Scientist: The target is the outer membrane protein/peptidoglycan-associated (lipo)protein from Oscillatoria acuminata, possibly just one domain of it.

Target sequence: MGVTRPSQPVTPSEVGGDKAQGKSEFNPRKNPVAQIYFPTNDSKLDSQDIGILFLLANALEGAEFVSLNFYGYADKREAVDYNLQLTDLRTASVSSRLLTLLDKQNVNDYEALDVPLSEIERPQNGTTAEELKPFRRVDIEIQQLKSHIPQVK

Starting minibinder: SIDFELESINAFDLEDGRILIILNGIYIEEDSETYAIVAGKQKKGESPKELAKRIVKKYFGKLSEEKKKELEKIIEEIVKELQEELKNQ

Predicted structure:
């Protein structure tokens, strides 16, 4: 089971998806395939989060290889080093659960990269927990998906 | 009534001539919202339009006809676009 860094030659792609423009105008952009949101100072998954991860794993059923990135974010209210630890826990919670579900869905091989990013996302408008909810999340991105096992020397 | 708010749509080359499409969004009912992941793998010989119709029929049958046609169009165009990119490689 791997959170190890893969060596995959990938063509660079444009900046990730934009919520406003690309989707509504049939102009596809790379976007996270799923997002998991968290309460303040929390990194635990609730039943709805697990349901989202199950649906994602089911969509990937039987894949030969899946490479996944997990980007963890926190809102601005705590110190950067505290939020780095929090986002590390958030990405680990999401990645460990999704990888377990991929095993159950007979995904042949996979890699995961946890990227804790603390409170780096800006601007963060708002002051209350409810207003800052969008910044408390893990974004899940599929970096590579293959139907055959690559030949490895 | 039921509506679906699309949050993201992603298409992936399965490297065997088929496309996988994954929709991430929210079913909206009167007093509830339910996050959903909807996916479909193109069948051998299935056109982008056929794939789009099959996904909408299977997963979005309770939406209005207007919303169903909107989703079909979005899915079809994204699958077509990826297939065109792959032909140029």
């Amino acid at each position: 089971m791997g959170v190890t860094r893969p060596s995959q030659p990938v063509t660079p792609s444009e900046v990730g998806g934009d919520k406003a423009q690309g989707k509504s105008e049939f102009n596809p952009r790379k976007n996270p395939v799923a997002q998991i949101y968290f309460p303040t100072n929390d990194s635990k998954l609730d039943s709805q989060d697990i349901g989202i991860l199950f649906l994602l794993a089911n969509a990937l059923e039987g894949a030969e290889f899946v490479s996944l990135n997990f980007y963890g974010y926190a809102d601005k209210r705590e110190a950067v080093d505290y939020n780095l630890q929090l986002t590390d826990l958030r990405t680990a919670s999401v990645s460990s659960r999704l990888l377990t579900l991929l095993d159950k869905q007979n995904v042949n091989d996979y890699e995961a990269l946890d990227v804790p990013l603390s409170e780096i996302e800006r601007p963060q408008n708002g002051t209350t927990a409810e207003e800052l909810k969008p910044f408390r999340r893990v974004d899940i991105e599929i970096q590579q998906l293959k139907s055959h096992i690559p030949q490895v020397k | 009534s039921i509506d679906f708010e699309l949050e993201s749509i992603n298409a992936f080359d399965l490297e065997d001539g088929r496309i996988l499409i994954i929709l991430n969004g929210i079913y909206i009912e009167e007093d509830s919202e339910t996050y959903a992941i909807v996916a479909g793998k193109q069948k051998k010989g299935e056109s982008p339009k056929e794939l789009a119709k099959r996904i909408v029929k299977k997963y979005f049958g309770k939406l209005s006809e207007e919303k169903k046609k909107e989703l079909e169009k979005i899915i079809e165009e994204i699958v077509k676009e990826l297939q065109e990119e792959l032909k140029n490689q």

Colleague: Every structure and binding outcome here comes from computational prediction, with nothing measured.

Scientist: The first round is L20Q, in the binder's second strand, where Leu20 grazes the target's Ala59, Leu60 and Leu145. Would this variant outcompete the starting design?

Colleague: No, it is predicted to lose. Gln20 still brushes Ala59 and Leu145, and binder Ile37 picks up target Leu56, but a polar amide probably suits this greasy patch less than leucine does.

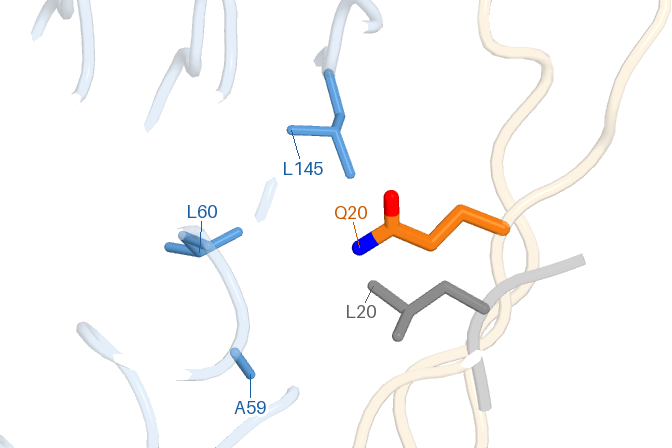
L20Q beside target Ala59, Leu60 and Leu145, with the old side chain gray, the new one orange and target residues blue. Only one of the repeated predictions is pictured each time, with dashes for its possible hydrogen bonds; only those that persist from model to model count as bonds in the text.

Scientist: How would binding shift with E7K? Glu7, in the first strand, has no lasting target contact.

Colleague: It is predicted to strengthen, so this becomes the parent sequence. Lys7 lightly touches the target's Phe26, Gln35 and Tyr37. Its long, positively charged side chain may suit those aromatic and polar neighbors better.

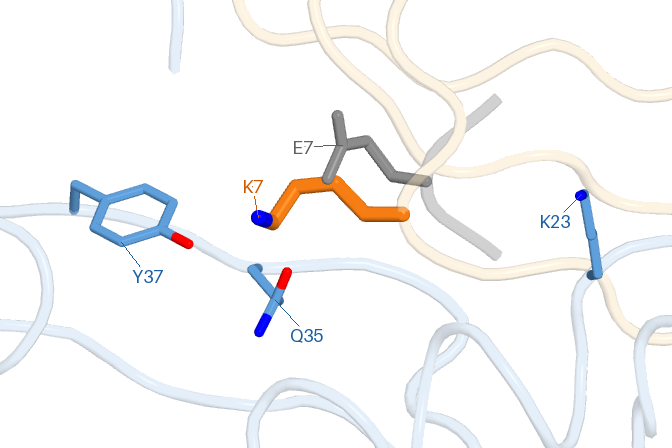
E7K with target Lys23, Gln35 and Tyr37.

Scientist: Suppose we introduce Y27I in the second strand, where Tyr27 makes no steady contact with the target. What happens?

Colleague: Predicted binding weakens sharply. Ile27 makes none either, but the binder repositions, and its Ile22, Tyr35 and Ile37 lose target Val33, Tyr37 and Ala34, respectively. The tyrosine may support the binder's own fold.

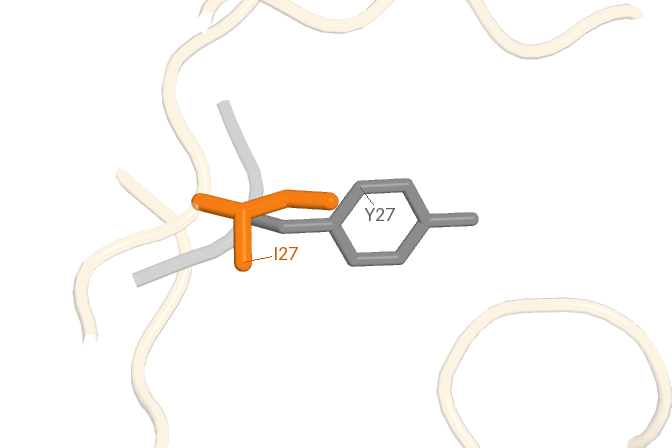
Y27I, with no target residue near enough to draw.

Scientist: Binder Asn10, in the first strand, hydrogen-bonds to the backbone of target Asn31 and Pro32 and rests against Val33. Would N10D beat the parent sequence?

Colleague: No, it is expected to lose badly, and the prediction finds no reliable placement for it. Aspartate's side chain cannot donate hydrogen bonds as asparagine's does, and would probably put a negative charge against backbone carbonyls.

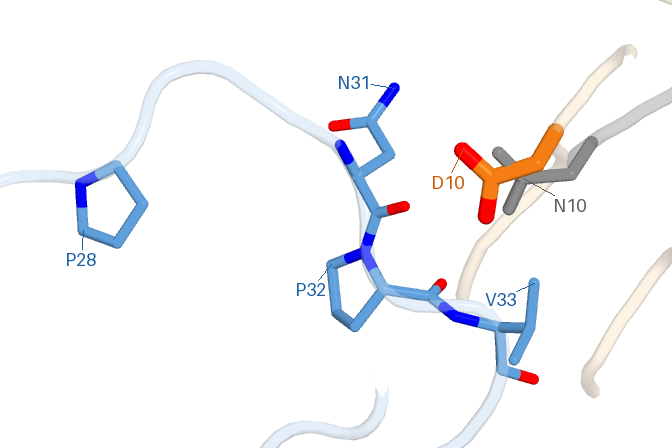
N10D with target Pro28, Asn31, Pro32 and Val33.

Scientist: How would binding respond to I22L? Ile22, in the second strand, sits against target Val33.

Colleague: It is predicted to weaken greatly. Leu22 still meets Val33, but the binder moves, and its Lys41 loses a salt bridge and hydrogen bond to target Glu61. Isoleucine, branched close to the backbone, may hold the strand in better shape.

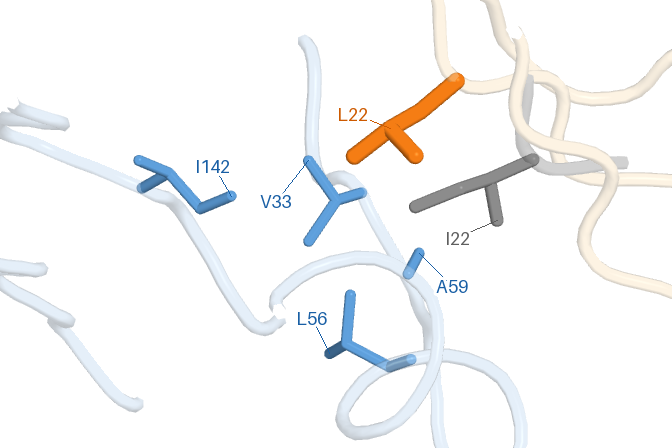
I22L with target Val33, Leu56, Ala59 and Ile142.

Scientist: Suppose we make I78E in the second helix, where Ile78 leans on target Pro28. What follows?

Colleague: A large predicted drop in binding. Glu78 has no stable target contact, and as the binder resettles, Asn10 loses its bond to target Pro32 and Ile22 leaves Val33. A charged group is probably a poor partner for proline's nonpolar ring.

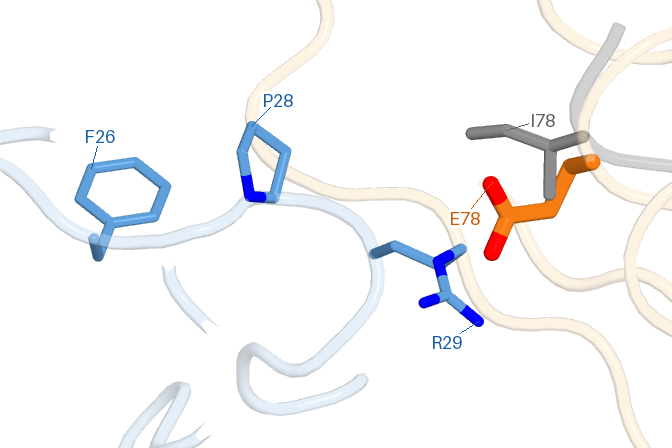
I78E with target Phe26, Pro28 and Arg29.

Scientist: Binder Tyr35, in the third strand, lies against target Tyr37. Would Y35L outcompete the parent sequence?

Colleague: No, it is predicted to fall far behind. Leu35 meets target Ile52 instead, in an altered arrangement where binder Lys7 hydrogen-bonds to Gln35 and Tyr37. Those bonds apparently cannot make up for losing the aromatic pairing.

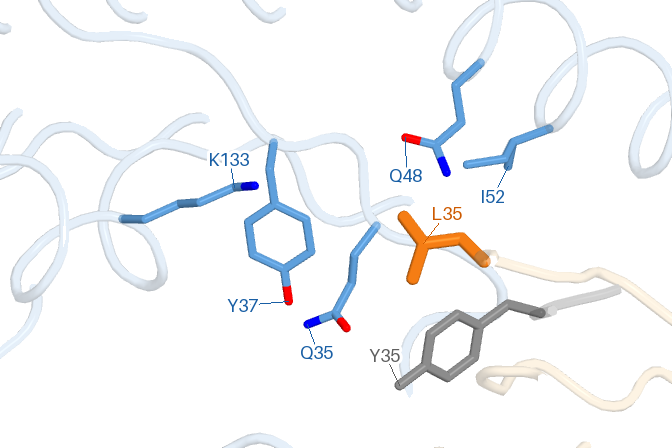
Y35L with target Gln35, Tyr37, Gln48, Ile52 and Lys133.

Scientist: How would E77Q affect binding? Glu77, in the second helix, has no persistent target partner.

Colleague: The prediction is weaker binding. Gln77 has no partner either, though the binder sits differently. The contacts don't explain this one.

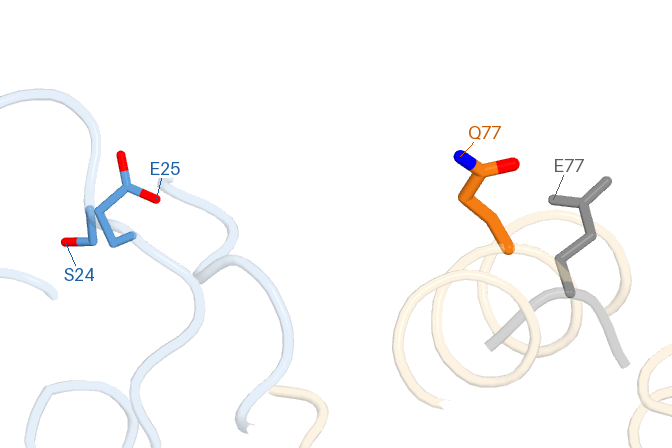
E77Q with target Ser24 and Glu25.

Scientist: Suppose we introduce D16E, at a binder loop position with no steady hold on the target. What happens?

Colleague: Predicted binding improves, and the new parent sequence carries Lys7 and Glu16. The longer side chain gains no lasting contact. In fact the binder shifts, Leu14 and Glu15 let go of target Ser147 and Lys146, and Lys41 loses its hydrogen bond to target Glu61. The contacts leave the gain unexplained.

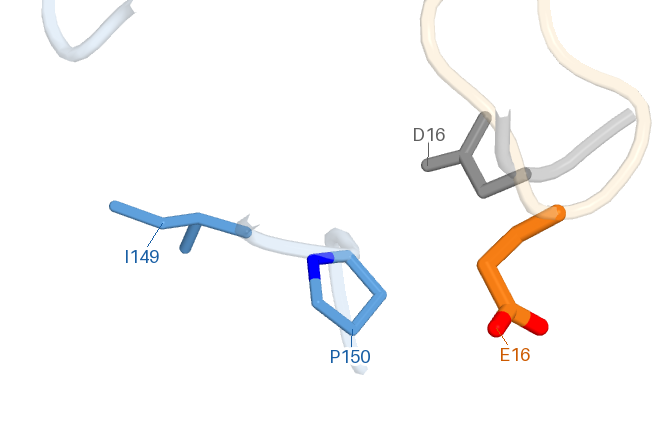
D16E with target Ile149 and Pro150.

Scientist: Binder Ile37, in the third strand, nestles against target Ala34, Leu55 and Leu56. Would I37L win out?

Colleague: No, the parent sequence is predicted to bind better. Leu37 keeps both leucines but misses Ala34, and binder Ser8 slips off target Asn31 as the chains rearrange. Isoleucine's shape seems to fit better between the target's strand and helix.

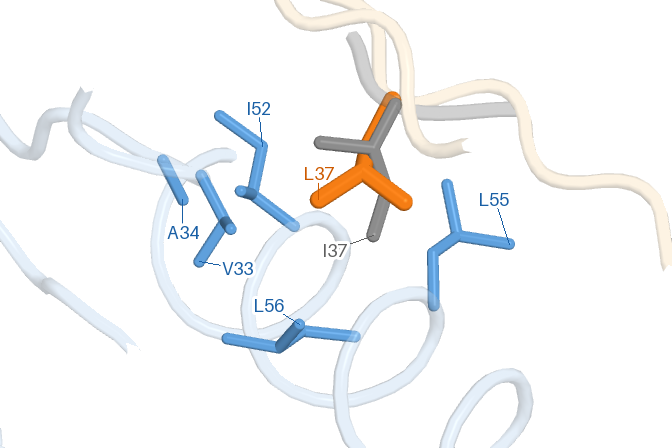
I37L with target Val33, Ala34, Ile52, Leu55 and Leu56.

Scientist: How would binding change with E15H? Glu15, in the first strand, just skims target Ser147 and His148.

Colleague: It is expected to weaken considerably. His15 only brushes Ser147. The binder moves, its Asn24 loses target Ala34 and a hydrogen bond to Gln35, and Ile37 loses Leu56. The cost may lie in those distant changes.

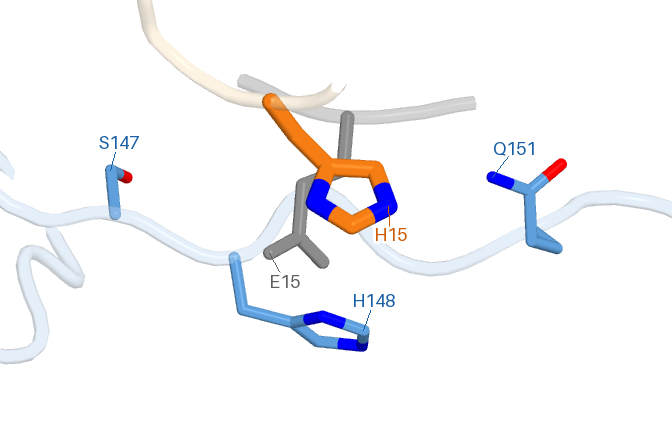
E15H with target Ser147, His148 and Gln151.

Scientist: Suppose we make K7E, restoring the original residue where Lys7 now grazes target Gln35 and Tyr37. What then?

Colleague: Predicted binding falls steeply. Glu7 finds no steady partner. In the changed placement, binder Ala39 and Lys41 reach target Ala59 and Glu61, but Asn24 loses Ala34 and Gln35, and Ile37 loses Leu56. So lysine is favored with either residue at 16, perhaps because basic target residues nearby, such as Lys19, do not repel it enough to offset its light contacts, though the exact cause is uncertain.

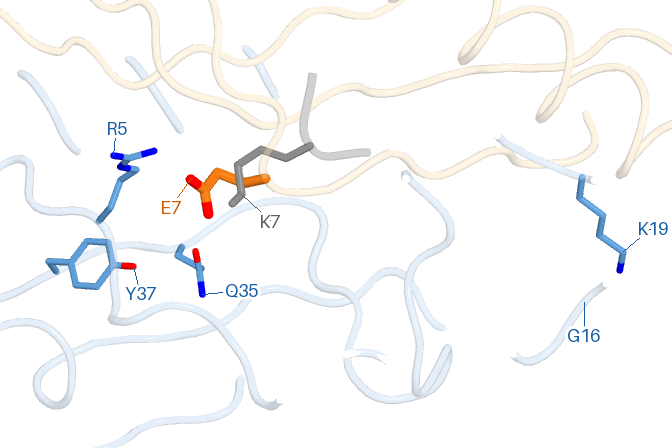
K7E with target Arg5, Lys19, Gln35 and Tyr37.

Scientist: Glu5, also in the first strand, has no consistent target contact. Would E5M outcompete the parent sequence?

Colleague: No, it is predicted to lose by a wide margin. Met5 has none either. Binder Lys41 regains its bond to target Glu61, while Asn24 loses Ala34 and Ile37 loses Leu56. Nothing at position 5 itself accounts for that.

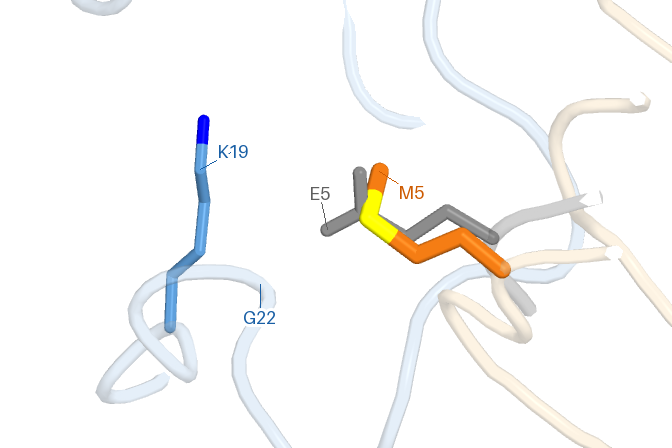
E5M with target Lys19 and Gly22.

Scientist: How would binding shift with F12G? Phe12, in the first strand, presses against target Val33, Ile142 and Leu145.

Colleague: It is predicted to weaken drastically, and no dependable bound arrangement emerges. Glycine removes the ring covering that hydrophobic patch, and its flexibility may also loosen the strand.

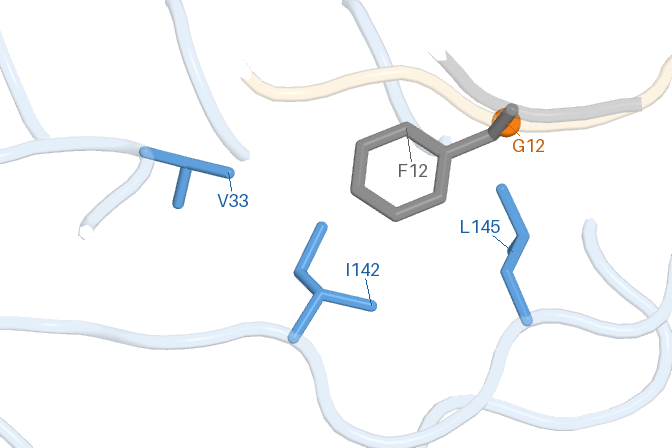
F12G overlaid on the parent sequence's pose, with target Val33, Ile142 and Leu145.

Scientist: Suppose we introduce L20F, where Leu20 lightly touches target Ala59, Leu60 and Leu145. What happens?

Colleague: Predicted binding gets much weaker. Phe20 settles against Leu145 and Ser147, and the displaced binder's Lys7, Leu14 and Arg18 gain target Asn31, Ser147 and Ile149. However, Asn10 loses its bond to Pro32, and Phe12 and Asn24 both leave Val33. Taken with the glutamine result, this suggests the site suits a nonpolar residue of moderate size.

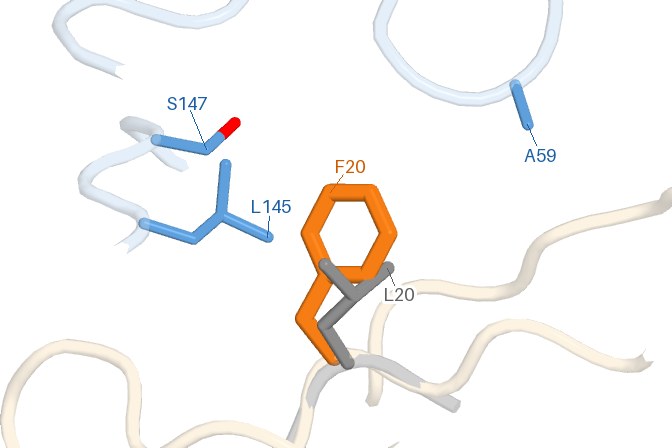
L20F with the parent sequence overlaid on the new pose, beside target Ala59, Leu145 and Ser147.

Scientist: Which design comes out best overall?

Colleague: The one carrying the swaps E7K and D16E. It is predicted to bind far better than the starting design, with a confidently modelled interface.

Final sequence: SIDFELKSINAFDLEEGRILIILNGIYIEEDSETYAIVAGKQKKGESPKELAKRIVKKYFGKLSEEKKKELEKIIEEIVKELQEELKNQ

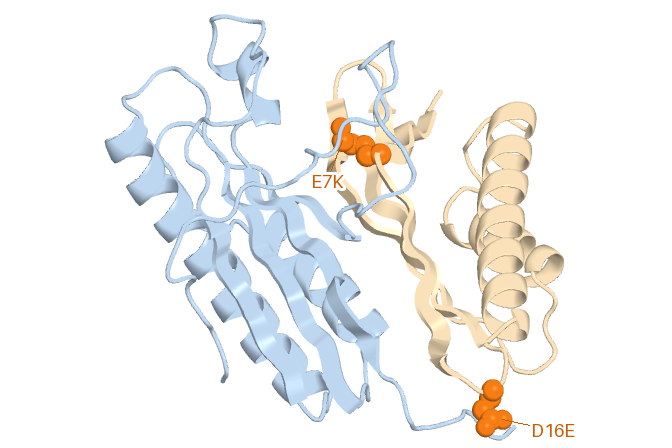
The final complex, with the target pale blue, the binder pale orange and the side chains changed by E7K and D16E as orange spheres.

Scientist: So what does this target want from a binder?

Colleague: The predictions favor a sheet that combines hydrogen bonds with closely fitted nonpolar side chains. Binder Ser8 and Asn10 bond to the target backbone at Asn31 and Pro32, and Asn24 bonds to Gln35, although positions 8 and 24 have no variants to compare. Position 10 prefers a neutral amide. Aromatic rings suit position 12, over target Val33, Ile142 and Leu145, and position 35, against Tyr37. Isoleucine is preferred at 22, on Val33, and at 37, against Ala34, Leu55 and Leu56.

Around that core, they favor lysine at 7, glutamate at 16, leucine at 20 and isoleucine at 78. They argue against acids at 7, 10 and 78, glycine at 12, a polar or bulky residue at 20, and leucine at 22, 35 or 37. Even Glu5, Glu15, Tyr27 and Glu77, with little or no target contact, fare better in the predictions than the replacements tried.